Client: What are we starting from, and how does the binder sit?

Consultant: The target is a TerB family tellurite resistance protein from Winogradskyella, possibly just one domain of it, and the binder is a helical minibinder of 71 residues. All structures and binding outcomes here are computed, with no experiment behind them.

Target sequence: MSEELLTRLGCLFYAIAKADNNLSFHEYFKLTEILEKHWQHIGETNIAYIKSKFNTLQENNAAAAACFNAFLEFLHQYPNLFDDEFKTLILKTANEIAYAYAKINKSELNFMARLSLEFKK

Starting binder: SEEDEIFLEVLIDIYYFNKDKMDEDDLEKIYNQIEDEVDELEEDDDEDDEDVQELLSKGYTVLKKIKKKLA

This is the structural model for those sequences.
Amino acid sequence: MSEELLTRLGCLFYAIAKADNNLSFHEYFKLTEILEKHWQHIGETNIAYIKSKFNTLQENNAAAAACFNAFLEFLHQYPNLFDDEFKTLILKTANEIAYAYAKINKSELNFMARLSLEFKK
Amino acid sequence: SEEDEIFLEVLIDIYYFNKDKMDEDDLEKIYNQIEDEVDELEEDDDEDDEDVQELLSKGYTVLKKIKKKLA
């Protein structure tokens, strides 16, 4: 799995989590749990890389929309990397992040709606 | 509208992926959100569409399951 793909996944997960605007220490721990639950097959080093990119974006207070668009740009440039099984894994992960970080309302779930729409294309 | 359909799909997905972790407050919140979106979609001009009917059926199923859990 390439460093660029891992970086863009970090951008996506950060954008979905940032919708809450209140990334707490406990909520970061939830990201670790979610990734270890669903992404064990890519190995600990790759999981750590995604988490590192997420943390860097959080530390820099990166704009969520820019990070979401960075993932979409990569998806559109390399659509063959995202087969149906991989899209399902990403959606499962994103849904758990949205529940863990975002409140259940339209304004905070906007990126989830946009991701779902993109994956139906 | 397509945006209204997608938001209902997102809510249904959040329920199914997270239902084992949801407390009563979260279940009540998502119940109310799903109910609102179902009502809006039922009032839509394209209610008769097969894809819309399938989505509504999924919404009704989730509402019933949540109500049973809150009982």
């Amino acid at each position: 799995m390439s460093e660029e793909l891992l970086t863009r996944l970090g951008c996506l997960f950060y954008a979905i989590a940032k919708a809450d605007n209140n990334l707490s220490f406990h909520e970061y721990f939830k990201l670790t749990e979610i990734l270890e639950k669903h992404w064990q097959h890519i190995g600990e080093t790759n999981i750590a890389y995604i988490k590192s990119k997420f943390n860097t974006l959080q530390e820099n207070n990166a704009a969520a929309a820019a990070c979401f668009n960075a993932f979409l740009e990569f998806l559109h440039q390399y659509p063959n990397l995202f087969d149906d099984e991989f899209k399902t894994l990403i959606l499962k992960t994103a849904n758990e992040i949205a529940y863990a970080y975002a409140k259940i309302n339209k304004s905070e779930l906007n990126f989830m709606a946009r991701l779902s729409l993109e994956f139906k294309k | 509208s397509e945006e209204d359909e997608i938001f209902l799909e997102v809510l249904i997905d959040i329920y199914y992926f997270n239902k084992d972790k949801m407390d009563e407050d979260d279940l009540e919140k998502i119940y109310n959100q799903i109910e609102d979106e179902v009502d809006e979609l039922e009032e839509d001009d394209d209610e008769d569409d097969e894809d819309v009917q399938e989505l509504l059926s999924k919404g009704y199923t989730v509402l019933k399951k949540i109500k049973k859990k809150l009982a």

The binder's first helix lies along the target's helices. Its Ile6, Phe7, Val10 and Ile14 cover a largely nonpolar patch including target Leu109, Met112, Ala113 and Leu117, while its Phe17 and Asn18 sit further along, around target Asn95. The second helix reaches target Tyr99, Ile104 and Lys106.

Client: What does the first round, E37A, do to the binder?

Consultant: It is predicted to impair binding. Binder Glu37, in the second helix, forms a salt bridge with target Lys106, which alanine cannot do. The mutant has no reliable placement on the target, but losing that charge pair is a plausible cause. The starting design remains the parent, the best so far and the base for the next round.

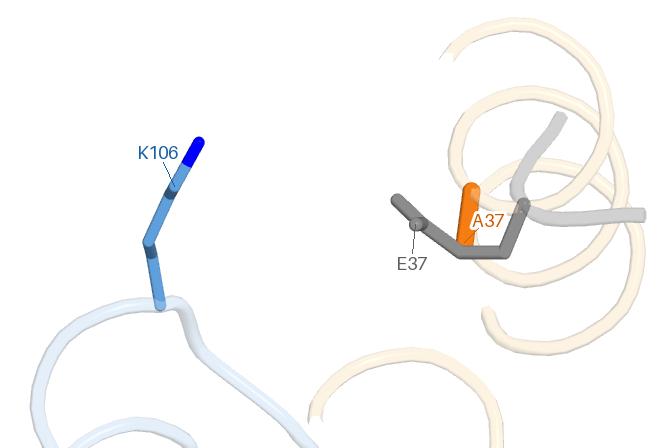
E37A beside target Lys106, with the old side chain gray, the new one orange and target residues blue. Each close-up shows one of several predicted models, with close polar atoms joined by dashes; the description keeps to bonds found in a majority of the models.

Client: And E2L/D13A, in the first helix?

Consultant: Predicted affinity decreases. In the parent, Glu2 rests against target Leu117 and Asp13 only grazes target Asn95. Leucine might seem a good partner for Leu117, but the mutant's position is uncertain, and neither mutation can be blamed individually.

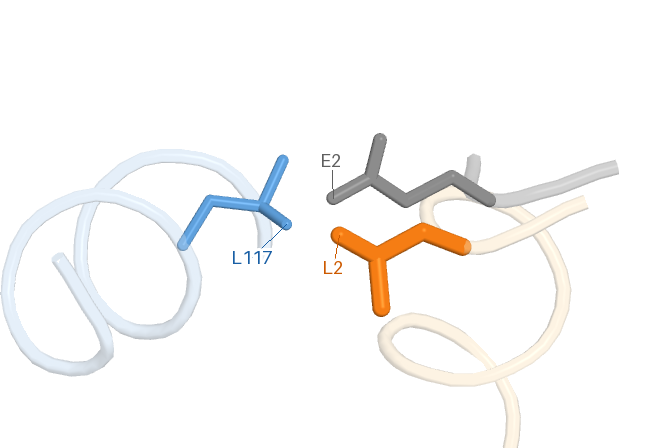
E2L with target Leu117.

Client: What about D13R alone?

Consultant: The predicted effect is negative. A short acid at the edge of the interface becomes a long, positive side chain, and no dependable binding arrangement emerges. Asp13's faint contact with target Asn95 doesn't explain the loss.

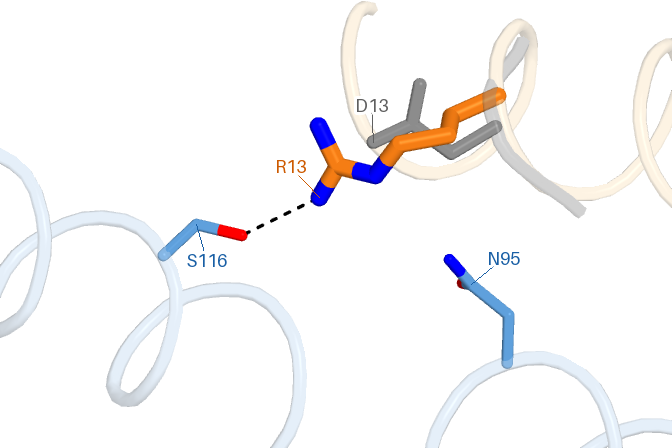
D13R with target Asn95 and Ser116.

Client: How does N18S/D26M/Q33R/E37F fare?

Consultant: It is predicted to bind more weakly. In the parent, Asn18 touches target Glu96 and Tyr99, Asp26 hydrogen-bonds to Tyr99, Gln33 meets target Ile104, and Glu37 pairs with target Lys106. Methionine and phenylalanine cannot reproduce that hydrogen bond and salt bridge, though with an unresolved complex the cause stays open.

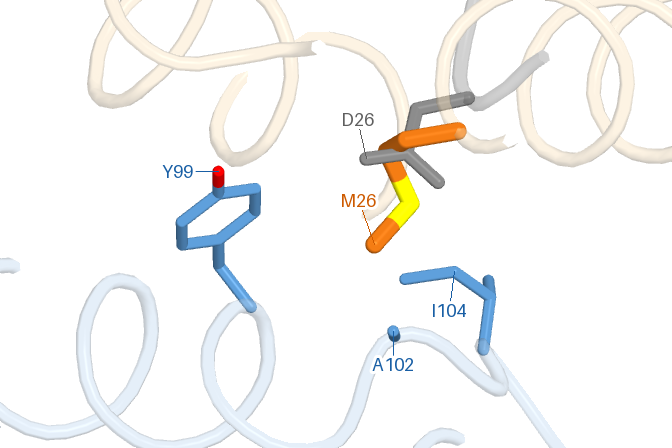
D26M with target Tyr99, Ala102 and Ile104.

Client: Next is V10A.

Consultant: That is predicted to be harmful. Binder Val10 sits in the middle of the first helix's binding face, against target Met112 and Ala113. The mutant cannot be placed with confidence, but removing two methyl groups probably leaves this nonpolar spot underfilled.

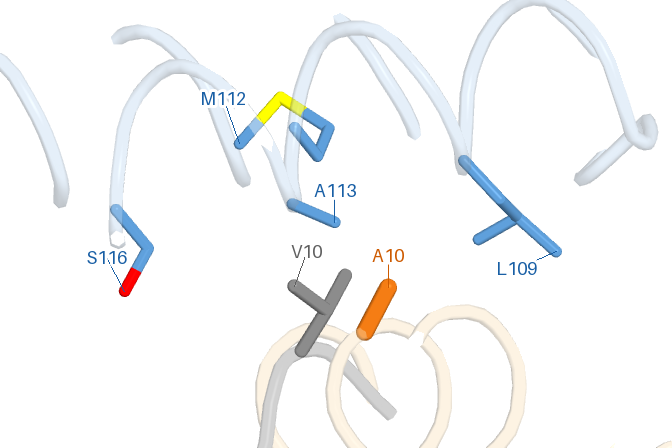
V10A with target Leu109, Met112, Ala113 and Ser116.

Client: What happens with N18F?

Consultant: Predicted affinity decreases sharply. Binder Asn18 lies against target Glu96 and Tyr99. A phenyl ring is much bulkier and cannot hydrogen-bond, so it may fit badly there, though no trustworthy structure shows how.

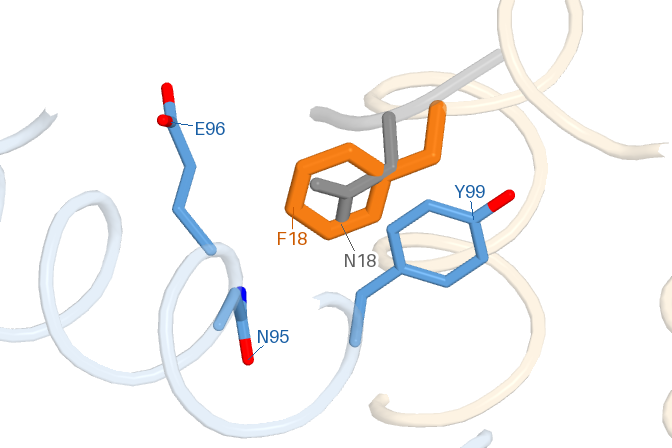
N18F with target Asn95, Glu96 and Tyr99.

Client: And N18D at the same position?

Consultant: It is predicted to impair binding severely, again without a settled placement. Aspartate is about the size of asparagine, but it would put a negative charge beside target Glu96. Both replacements also remove a hydrogen-bond donor, which suggests this spot suits a compact, neutral amide.

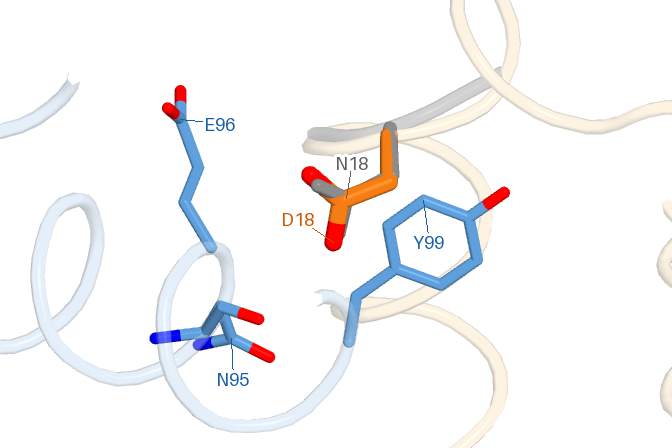
N18D laid onto the earlier design's pose, with target Asn95, Glu96 and Tyr99.

Client: What does F17Y do?

Consultant: It is predicted to improve binding greatly, and becomes the parent. The binder's Tyr17 lies against target Lys92 and Asn95, just as Phe17 did. A hydroxyl may suit these polar neighbors while preserving the ring's packing, but no new hydrogen bond appears at this position, so the contacts don't account for the size of the gain.

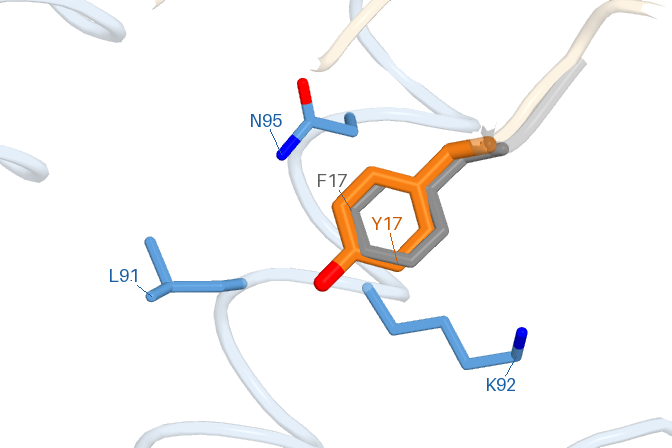
F17Y with target Leu91, Lys92 and Asn95.

Client: On that parent, what about V10H/I30D?

Consultant: The predicted effect is strongly negative. Val10 now nestles among target Leu109, Met112 and Ala113, and Ile30, in the second helix, meets target Ile104. Both mutations put polar groups against nonpolar surfaces. Either could be responsible, and the mutant's orientation is undetermined.

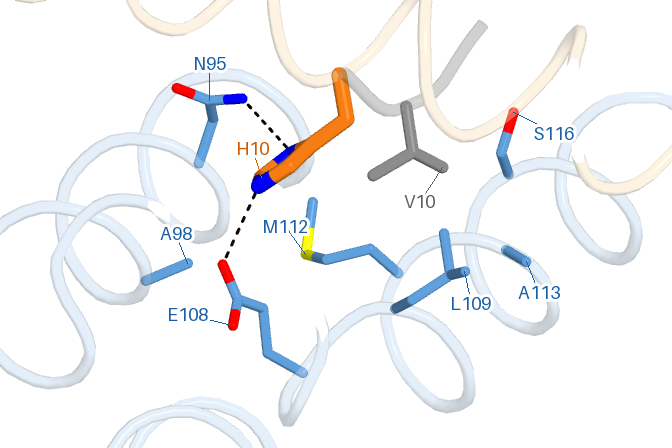
V10H with nearby target residues, including Leu109, Met112 and Ala113.

Client: How about I6V/I14M?

Consultant: Predicted affinity increases, and both mutations are carried forward. In the parent, binder Ile14 contacts only target Leu109, whereas the longer, flexible Met14 also reaches Asn95, Ala98 and Tyr99. Val6 keeps Ile6's contacts with target Ala113 and Leu117 and adds Lys120.

The surroundings shift too. Binder Val10 gains a backbone hydrogen bond with target Asn95 but leaves Ala113, and binder Asn18 loses its bond to Asn95's backbone. Binder Lys29 and Gln33 pick up target Ile104 and Asn105, respectively, and binder Lys21 no longer sits near the like charge of target Lys37. Methionine's reach is an appealing explanation, but the credit belongs to the pair.

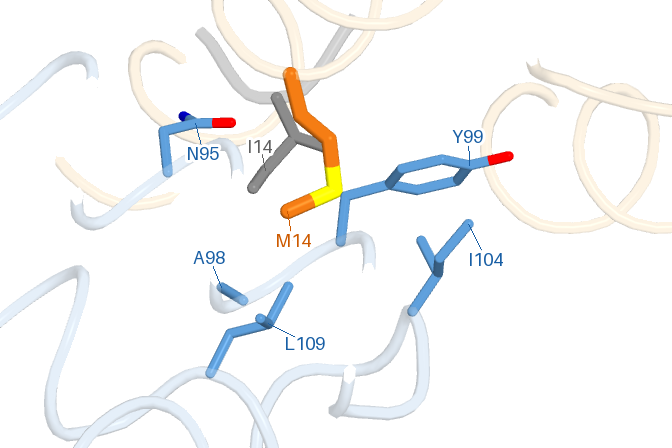
I14M with target Asn95, Ala98, Tyr99, Ile104 and Leu109.

Client: What comes of Q33M/K64S?

Consultant: It is predicted to be harmless but no help, so the parent stays. Binder Met33 keeps Gln33's contact with target Ile104 and trades Asn105 for Lys106. Position 64, in the third helix, has no lasting target contact either way. Binder Asp4 loses a salt bridge to Lys106 and binder Phe7 leaves Asn105, apparently at little net cost.

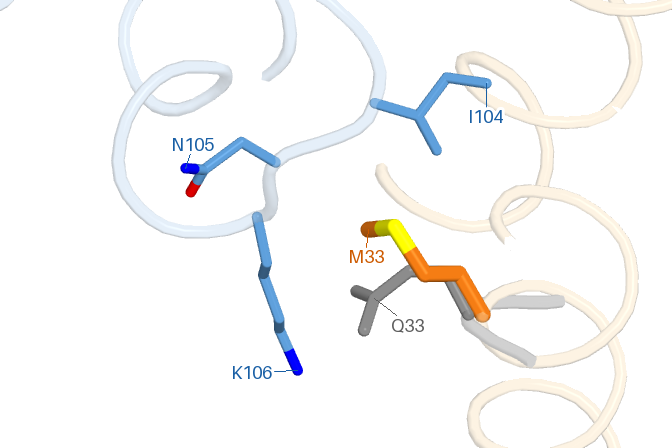
Q33M with target Ile104, Asn105 and Lys106.

Client: And K21R/K29R/I30P/Q33E?

Consultant: That design is predicted to bind far more weakly, and its docking is unclear. In the parent, Lys21 has a salt bridge with target Glu33 and a backbone hydrogen bond with target Tyr99, while Lys29, Ile30 and Gln33 gather around target Ile104. Proline could disrupt the second helix right there, although the other mutations may contribute.

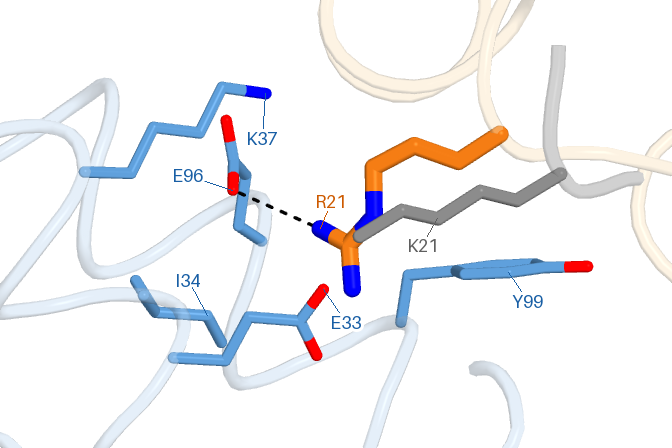
K21R with target Glu33, Ile34, Lys37, Glu96 and Tyr99.

Client: Where does F7Y/D13H leave us?

Consultant: Predicted affinity is essentially unchanged, and neither mutation is kept. Binder Tyr7 retains Phe7's contacts with target Asn105, Lys106 and Leu109, and adds hydrogen bonds to the backbone of Asn105 and Lys106. His13, like Asp13, only brushes target Asn95. Extra hydrogen bonds need not bring a gain, perhaps because they replace bonds to water.

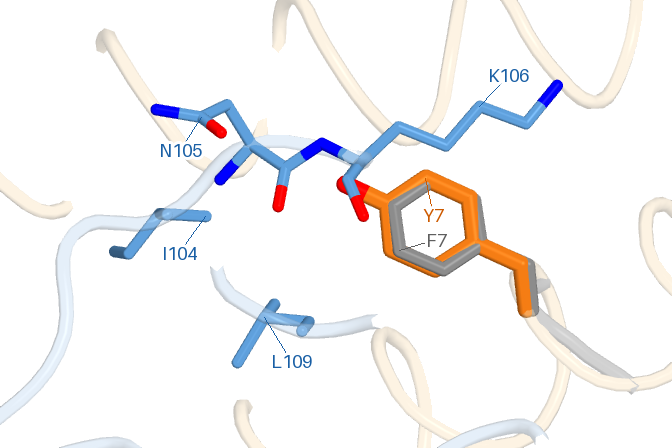
F7Y with target Ile104, Asn105, Lys106 and Leu109.

Client: What about E9D/V10I/M22L/E40D?

Consultant: The combination is predicted to impair binding. Binder Glu9 forms a salt bridge with target Lys120, which the shorter Asp9 scarcely reaches. Ile10 keeps valine's contacts and adds target Ala113, Leu22 meets target Tyr99 as Met22 did, and position 40 stays marginal to target Lys106. Binder Met14 gains target Ile104, while binder Val6 and Gln33 lose Lys120 and Asn105, respectively. The broken salt bridge is a reasonable suspect, but it isn't isolated.

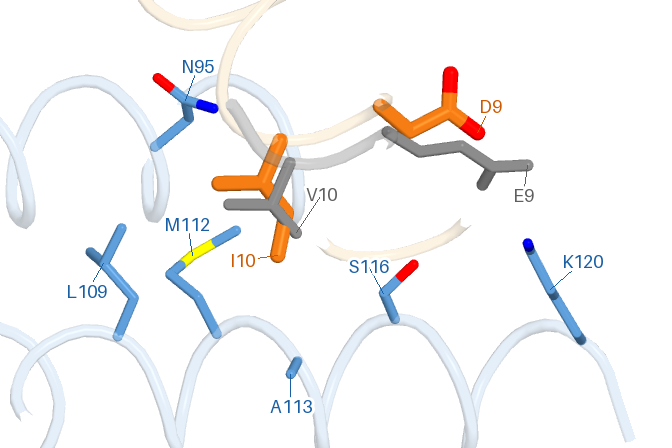
V10I and E9D with nearby target residues, including Met112, Ala113 and Lys120.

Client: And E3K/V10E/D13Y/D26R?

Consultant: It is predicted to be very harmful, with no credible model of the complex. In the parent, Glu3 and Asp13 are peripheral, skimming target Leu117 and Asn95. Glu10 would bring a charge to valine's nonpolar site by target Met112, and Arg26 replaces the acid that hydrogen-bonds to target Tyr99. Those seem the likelier causes, though they can't be separated.

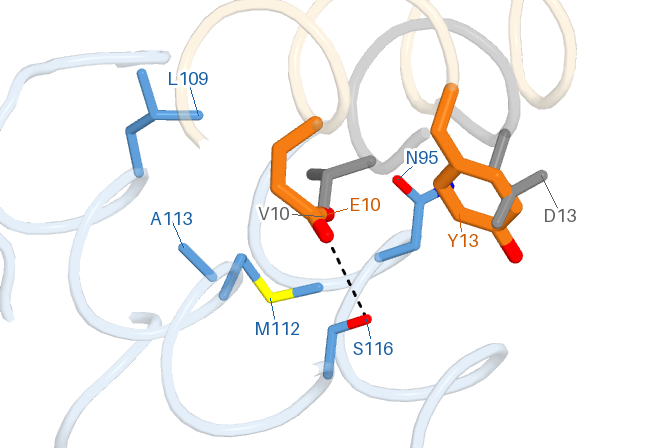
V10E and D13Y with target Asn95, Leu109, Met112, Ala113 and Ser116.

Client: How does V6A/D13H/E40I/E47A do?

Consultant: The predicted effect is positive, making this the new parent. Binder Ala6 still touches target Ala113 and Leu117 but releases Lys120. His13 and Ile40 remain on the fringe, by target Asn95 and Lys106, and loop position 47 makes no stable contact before or after.

Binder Phe7 gains target Asn110 and Ala113 while leaving Asn105, binder Glu37 adds packing against Lys106, and binder Glu2 leaves Leu117. A smaller residue at position 6 may let the helix settle differently, but that is an inference from mutations made together.

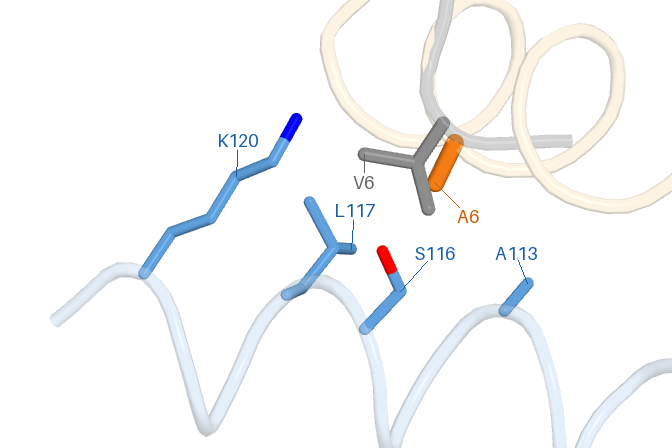
V6A with target Ala113, Ser116, Leu117 and Lys120.

Client: What about F7E/E9D/K21Y/I30H?

Consultant: Predicted affinity decreases steeply. Binder Phe7 spans target Lys106, Leu109, Asn110 and Ala113, whereas Glu7 keeps only Leu109. Asp9 loses the Lys120 salt bridge and His30 loses target Ile104, while Tyr21 preserves the backbone hydrogen bond with target Tyr99. Binder Asp26 and Lys29 also leave Ile104. Binder Met14 moves from Leu109 to Ile104, and binder Val10 and Leu11 pick up Leu109, which apparently cannot offset the losses.

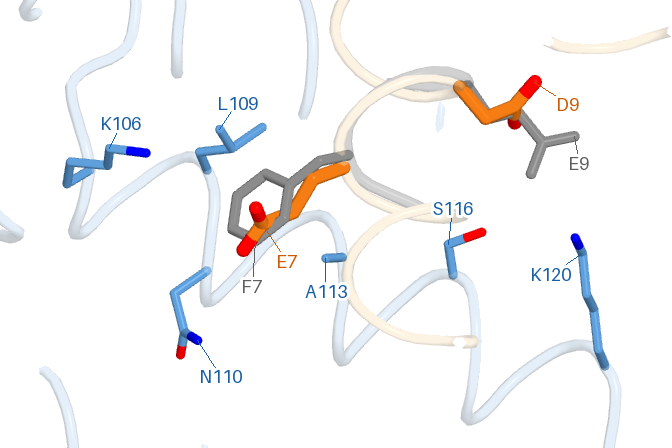
F7E and E9D with target Lys106, Leu109, Asn110, Ala113, Ser116 and Lys120.

Client: Which design is best overall?

Consultant: The parent from round 16, carrying I6A/D13H/I14M/F17Y/E40I/E47A relative to the start. It is predicted to bind far more tightly than the starting design, with a confidently modelled interface.

Final binder: SEEDEAFLEVLIHMYYYNKDKMDEDDLEKIYNQIEDEVDILEEDDDADDEDVQELLSKGYTVLKKIKKKLA

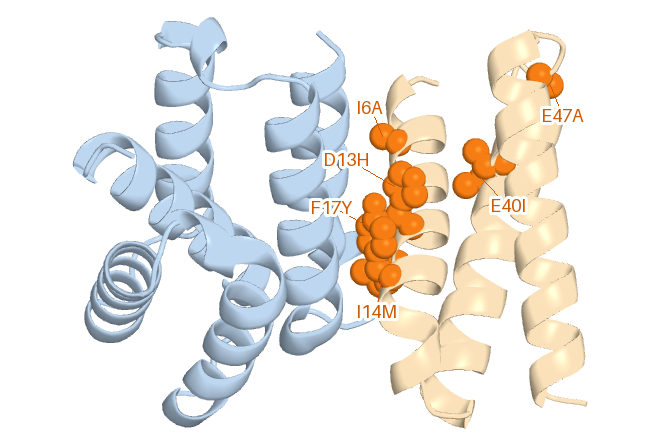
The whole final complex, with the target pale blue, the binder pale orange and side chains that differ from the start as orange spheres.

Client: So what does this target want from a binder?

Consultant: The predictions favor a largely nonpolar face on the first helix: a small residue at binder position 6 against target Ala113 and Leu117, an aromatic ring at 7 by Leu109, valine at 10 by Met112, and methionine at 14 reaching Ala98 and Tyr99. Tyrosine at 17, beside target Lys92 and Asn95, is the only gain traced to a single mutation, and asparagine is preferred at 18.

Around that face, they favor binder Glu9 and Glu37 paired with target Lys120 and Lys106, binder Asp26 hydrogen-bonded to Tyr99, and a nonpolar residue at 30 against Ile104.

The clearest things to avoid are alanine at binder position 10 or 37, arginine at 13, and phenylalanine or aspartate at 18. Combined mutations also argue, less directly, against an acid at 7, polar or charged residues at 10 and 30, proline in the second helix, and shortening Glu9.